Biochemist: The target is a virulence factor from Bacillota: MDSLESKKALNFDLNDSLLKKYYPSKNYKKGWSDLKKYFINNGFKHRQYSGYVSLYPISMAEVVQIIKKLSSNYTWLKYCVKEFDVTIVSDEYSMKSYIQPVDVFD

The starting binder is this nanobody: QWQLVESGGGLVQAGGSLRLSCTASGFTSRLYHAGWYRQTAGNEREWVAFIRSSGSTSYADSVKGRFTISRDNAKNTVYLQMNSLKPEDTAVYYCAASSKREFTFSWGQGTPVTVSS

Structural biologist: Every structure and effect on binding here comes from computation, not experiment.

Biochemist: Numbering the nanobody sequentially, what do Y32R and F103P do together?

Structural biologist: Tyr32 in CDR1 grazes the target's Glu62, and Phe103 in CDR3 rests against Glu62 and Gln65. Predicted binding is about the same, so the starting design remains the baseline. Arg32 forms a salt bridge with Glu62, while Pro103 keeps only the Gln65 contact, so a gain may offset a loss.

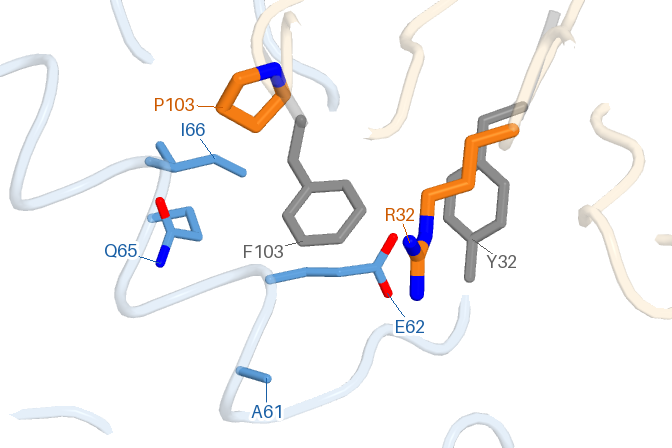
Y32R and F103P near target Glu62 and Gln65, with old side chains gray, new ones orange and target residues blue. In every panel, a dashed line is a polar contact in that particular model; the discussion ignores those that don't recur across predictions.

Biochemist: What about F50W with F103H?

Structural biologist: Phe50 in CDR2 lies against the target's Tyr56, and Phe103 against its Glu62 and Gln65. This design scores below the baseline. It has no reliable modelled pose, but tryptophan may be too bulky, or histidine too polar.

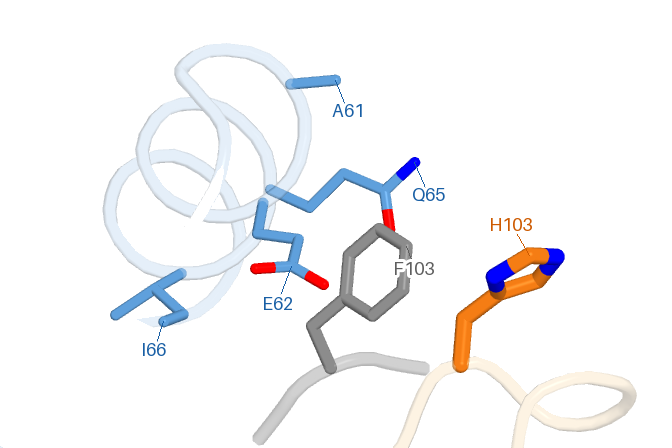
F103H beside target Glu62, Gln65 and Ile66.

Biochemist: And T104L alone?

Structural biologist: Thr104 in CDR3 sits among the target's Asn42, Ile66 and Lys69. Predicted binding hardly moves. Leucine keeps those partners and reaches target Tyr38, and the binder's Trp47 and Arg52 gain contacts. However, its Phe103 and Phe105 lose some packing, which may cancel the benefit.

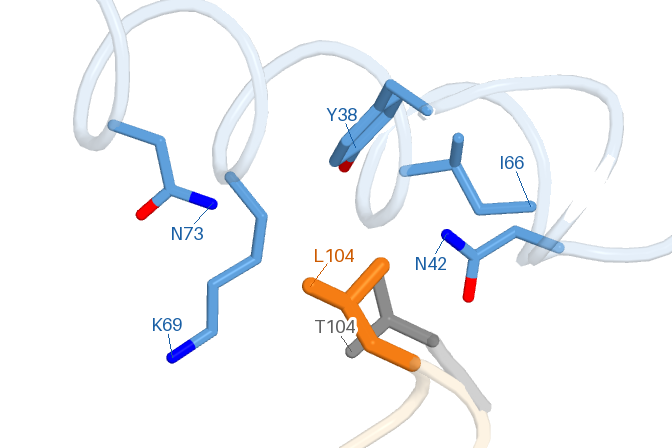
T104L among target Tyr38, Asn42, Ile66 and Lys69.

Biochemist: How does H33N with T104V fare?

Structural biologist: His33 in CDR1 hydrogen-bonds to target Glu62, and Thr104 touches Asn42, Ile66 and Lys69. The design scores about level with the baseline. Asn33 preserves the hydrogen bond, while Val104 touches only Lys69. A new hydrogen bond from binder Arg52 to the backbone of target Pro57 may compensate.

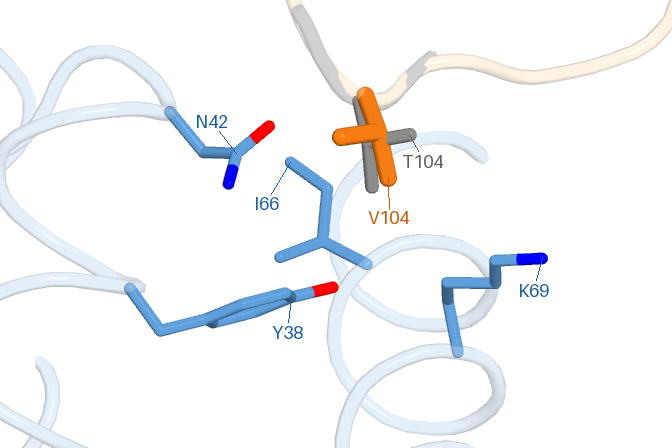
T104V with target Asn42, Ile66 and Lys69.

Biochemist: Suppose the mutations are R52Y and F105H.

Structural biologist: Arg52 in CDR2 forms a salt bridge with target Glu5. Phe105 in CDR3 nestles against target Asn41, Asn42, Gly43 and Tyr56, with a backbone hydrogen bond to Asn42. The pair is predicted to weaken binding. The new contacts are uncertain, but losing either the charge or the nonpolar ring could be responsible.

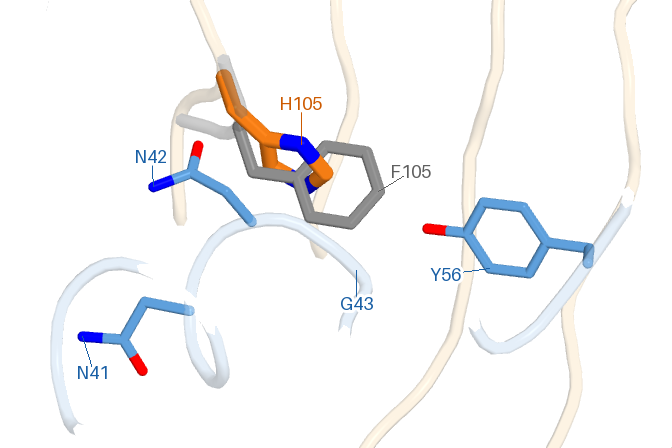
F105H near target Asn41, Asn42, Gly43 and Tyr56.

Biochemist: What happens when E102M accompanies T104L?

Structural biologist: Glu102 in CDR3 pairs with the charge of target Lys69, which Thr104 also touches. Predicted binding is weaker, and no dependable pose emerges. Since T104L alone is neutral, suspicion falls on methionine, which cannot form that salt bridge.

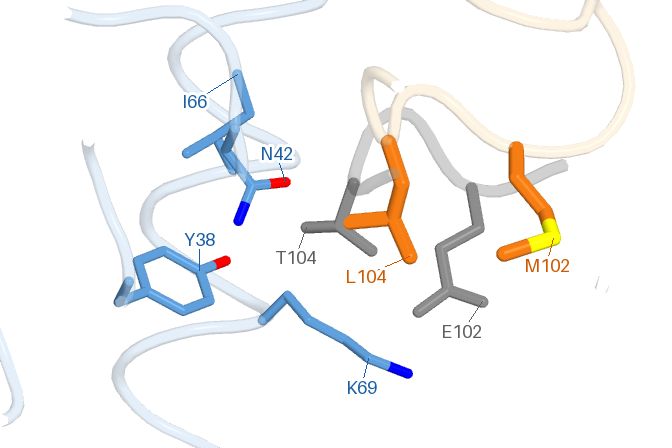
E102M and T104L around target Tyr38, Asn42, Ile66 and Lys69.

Biochemist: What does F105Q do by itself?

Structural biologist: It replaces the ring lying between the target's Tyr56 and its stretch from Asn41 to Gly43. The design scores below the baseline. Glutamine's placement is unclear, but a flexible polar side chain is probably a poor substitute for that broad aromatic surface.

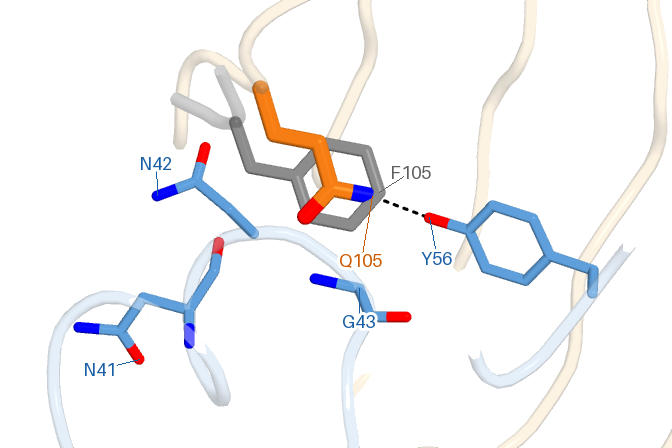
F105Q beside target Asn41, Asn42, Gly43 and Tyr56.

Biochemist: And R52N together with E102G?

Structural biologist: Arg52 and Glu102 make salt bridges to the target's Glu5 and Lys69, respectively. These mutations are predicted to weaken binding. The geometry is unresolved, but both charges are gone, and glycine may also loosen CDR3.

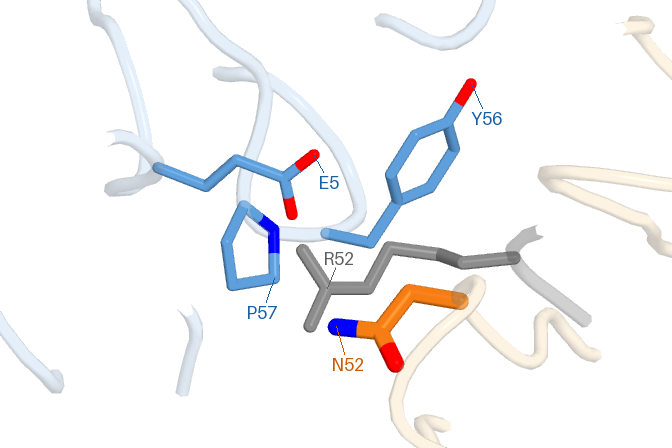
R52N near target Glu5, Tyr56 and Pro57.

Biochemist: How about R101K and T104K?

Structural biologist: Arg101 in CDR3 only brushes target Gln65, while Thr104 meets Asn42, Ile66 and Lys69. Predicted binding is weaker. With no trustworthy structure, I can only suggest that Lys104 is poorly suited to a site beside nonpolar Ile66 and positive Lys69.

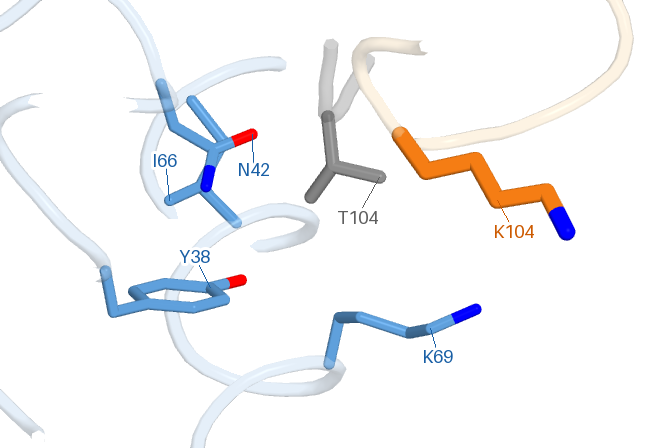
T104K among target Asn42, Ile66 and Lys69.

Biochemist: What of adjacent prolines, F103P and T104P?

Structural biologist: The original residues cover the target helix bearing Glu62, Gln65, Ile66 and Lys69, plus Asn42. This design scores below the baseline and cannot be placed with confidence. Consecutive prolines restrict the backbone and may keep CDR3 from fitting along that helix.

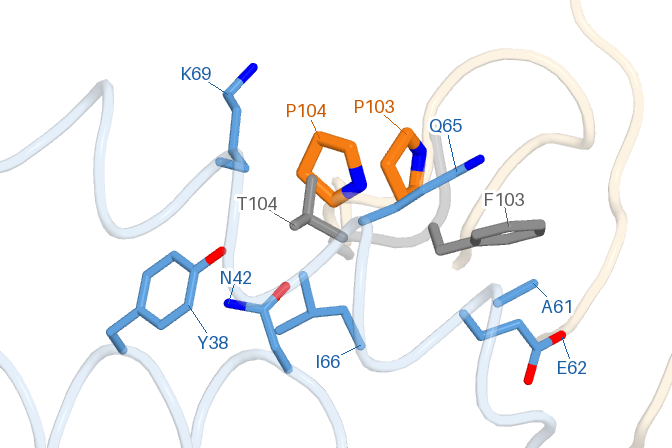
F103P and T104P alongside target Glu62, Gln65, Ile66 and Lys69.

Biochemist: What comes of H33F with R52T?

Structural biologist: His33 hydrogen-bonds to target Glu62, and Arg52 pairs with target Glu5. Binding is predicted to weaken. The pose is uncertain, but phenylalanine cannot supply that hydrogen bond and threonine has no charge, so both glutamates may lose partners.

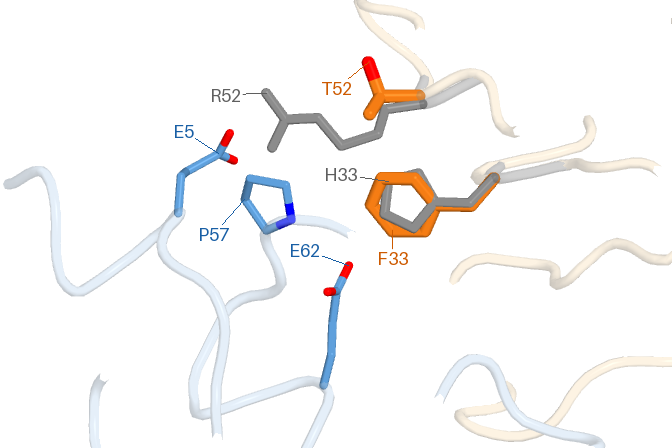
H33F and R52T near target Glu5, Pro57 and Glu62.

Biochemist: And S58W plus F105V?

Structural biologist: Ser58 in CDR2 skims target Tyr56, while Phe105 contacts that tyrosine and Asn41 through Gly43. Predicted binding is weaker, with no clear arrangement of the partners. Losing the Phe105 ring is a plausible cause, as with F105Q, although bulky Trp58 could contribute.

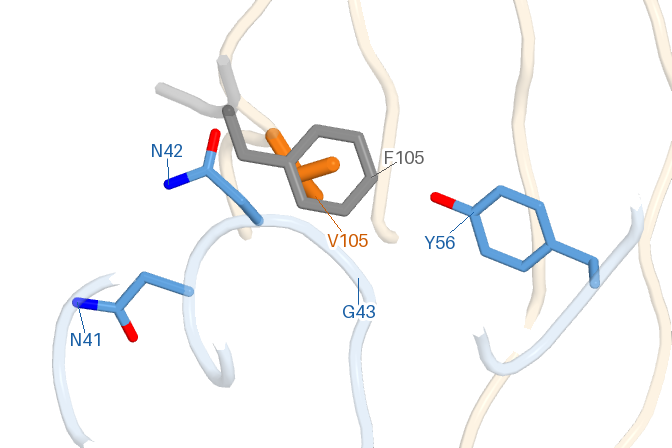
F105V with target Asn41, Asn42, Gly43 and Tyr56.

Biochemist: What if Y32R comes with S54G?

Structural biologist: Tyr32 lightly touches target Glu62, and Ser54 in CDR2 has no consistent partner. Predicted binding is essentially unchanged. The structure is too uncertain to show whether Arg32 reaches Glu62, so contacts cannot explain this result.

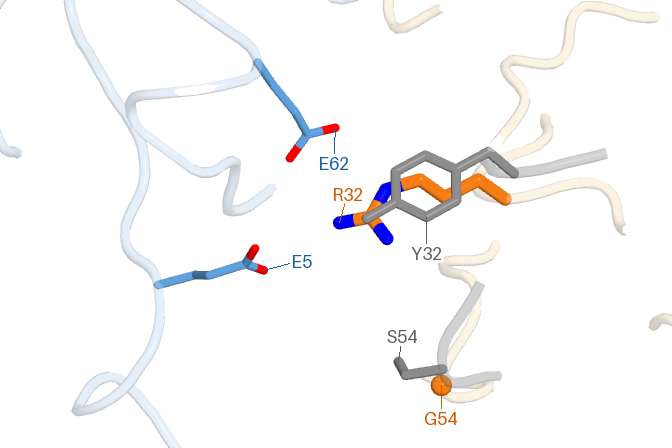
Y32R and S54G with target Glu5 and Glu62.

Biochemist: How do F50E and F103Y compare with the baseline?

Structural biologist: Phe50 leans on target Tyr56, and Phe103 on target Glu62 and Gln65. The design scores below the baseline. Its contacts cannot be assigned, but trading aromatic packing for a charge at position 50 may be costly. Tyrosine's added hydroxyl could matter too.

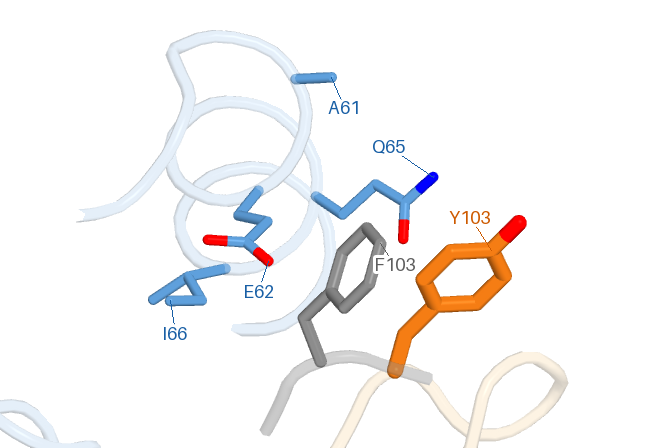
F103Y beside target Glu62, Gln65 and Ile66.

Biochemist: What about S58E with F103P?

Structural biologist: Ser58 makes only glancing contact with target Tyr56, and Phe103 lies on Glu62 and Gln65. Predicted binding is far stronger, and this design becomes the baseline. Glu58 now packs against Tyr56, while Pro103 retains Gln65. The longer glutamate may fill space, and a single proline may stiffen CDR3 usefully. F103P brings no net gain alongside Y32R, which hints at a role for Glu58, but neither mutation appears alone.

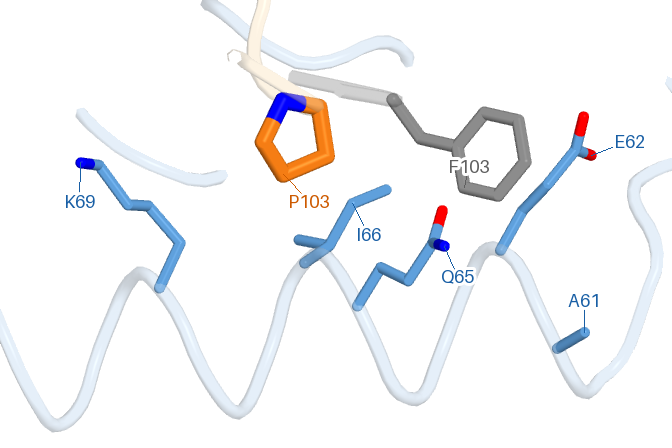
F103P near target Glu62, Gln65, Ile66 and Lys69.

Biochemist: From that baseline, what do L31I and Y32R do?

Structural biologist: Neither Leu31 nor Tyr32, both in CDR1, now touches the target consistently. The design scores far below the baseline. Arg32 forms a salt bridge with target Glu62 and Ile31 finds no lasting partner, so the contacts don't explain the drop. Isoleucine branches close to the backbone and might disturb the loop.

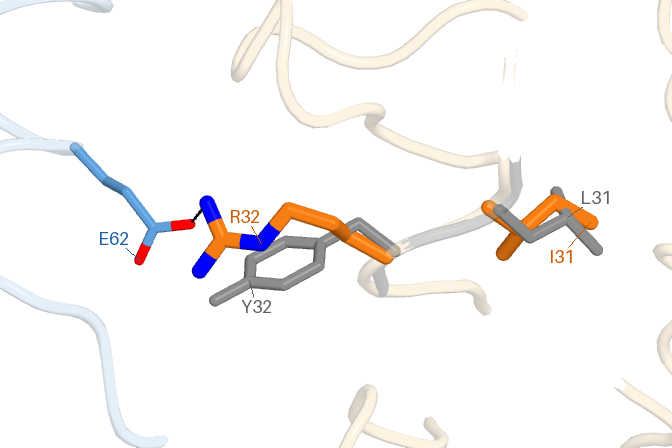
L31I and Y32R with target Glu62.

Biochemist: And Y32R paired with S98N?

Structural biologist: Like Tyr32, Ser98 in CDR3 lacks a stable target contact. The pair is predicted to strengthen binding, and both mutations join the baseline. Arg32 bridges to target Glu5 and Glu62, and Asn98 hydrogen-bonds to target Tyr56. The binder's His33 and Phe50 gain packing on Tyr56 and Leu55, respectively, though its Arg52 sits near the like charge of target Lys7. The added contacts probably outweigh that repulsion. Given its other outcomes, Arg32 seems to depend on its surroundings.

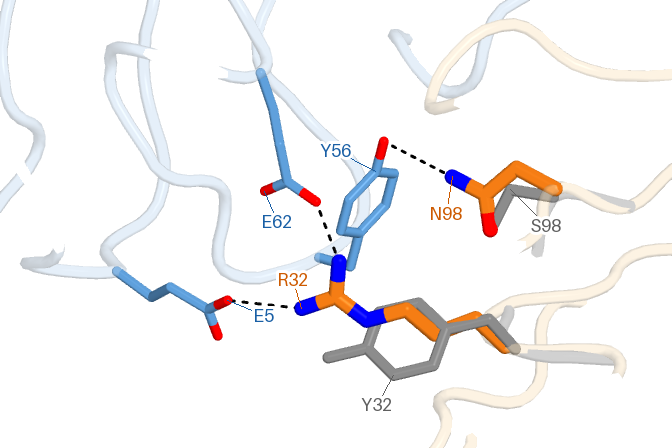
Y32R and S98N near target Glu5, Tyr56 and Glu62.

Biochemist: What does T104L do in this setting?

Structural biologist: Here Thr104 touches target Asn42, Ile66 and Lys69, and hydrogen-bonds to that lysine. The design scores above the baseline and replaces it. Leucine gives up the hydrogen bond but keeps the same neighbors, and its larger nonpolar surface may fit Ile66 and the lysine's carbon chain better. The same mutation is neutral in the starting design, so the intervening changes, perhaps adjacent Pro103, appear to matter.

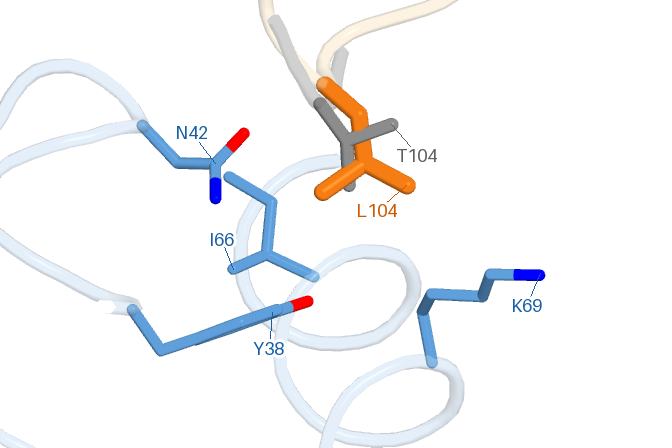
T104L beside target Tyr38, Asn42, Ile66 and Lys69.

Biochemist: How does R52Q fare?

Structural biologist: Arg52 now lies near target Lys7, hydrogen-bonds to the Leu55 backbone and rests on Tyr56. Predicted binding stays about the same, so the baseline keeps arginine. Glutamine preserves the Leu55 and Tyr56 contacts, adds target Pro57 and removes the like-charge pairing, suggesting that the repulsion costs little.

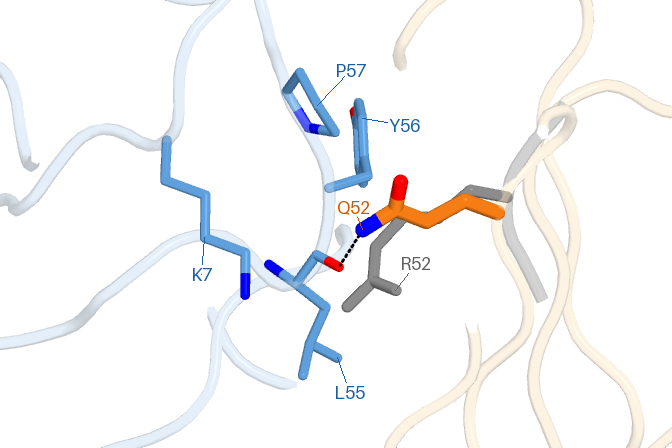
R52Q among target Lys7, Leu55, Tyr56 and Pro57.

Biochemist: Which design comes out best overall?

Structural biologist: The one carrying Y32R, S58E, S98N, F103P and T104L, whose predicted binding is far stronger than the starting design's, with a confidently modelled interface: QWQLVESGGGLVQAGGSLRLSCTASGFTSRLRHAGWYRQTAGNEREWVAFIRSSGSTEYADSVKGRFTISRDNAKNTVYLQMNSLKPEDTAVYYCAANSKREPLFSWGQGTPVTVSS

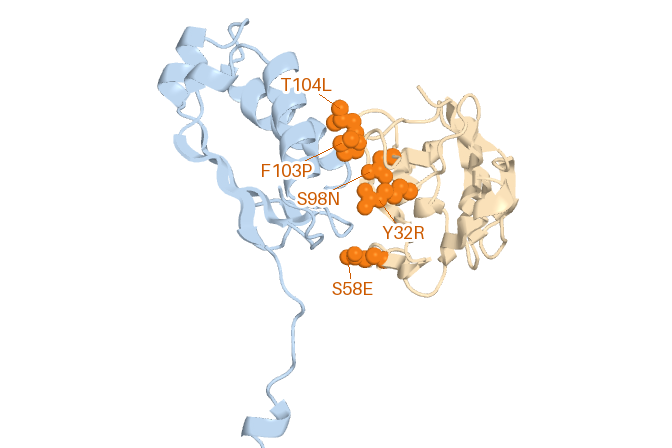
The whole final complex, with the target pale blue, the binder pale orange and the mutated side chains as orange spheres.

Biochemist: So what does this target want from a binder?

Structural biologist: The predictions favor aromatic packing around the target's Leu55 and Tyr56, supplied by the binder's His33, Trp47, Phe50 and Phe105, with hydrogen bonds from Asn98 and from arginine or glutamine at position 52. Binder Phe105 and Trp107 also hold the target's Asn41 to Gly43 stretch through packing and hydrogen bonds involving the backbone. Against the target helix from Glu62 to Lys69, they favor rigid Pro103 followed by nonpolar Leu104.

Complementary charges complete the modelled interface: binder Arg32 with target Glu5 and Glu62, binder Glu58 with target Lys7 and Lys45, and the nanobody's framework Glu44 with target Lys36.

The clearest thing to avoid is replacing binder Phe105 with a polar or smaller residue. Designs that replace Phe50, remove the Glu102 charge, or put lysine or proline at 104 also score lower, as do those with tyrosine, asparagine or threonine at 52 and the one with Ile31, though each carries a second mutation that may share the blame. The predictions favor the substitutions in combination, since Arg32 and Leu104 accompany gains only in certain settings.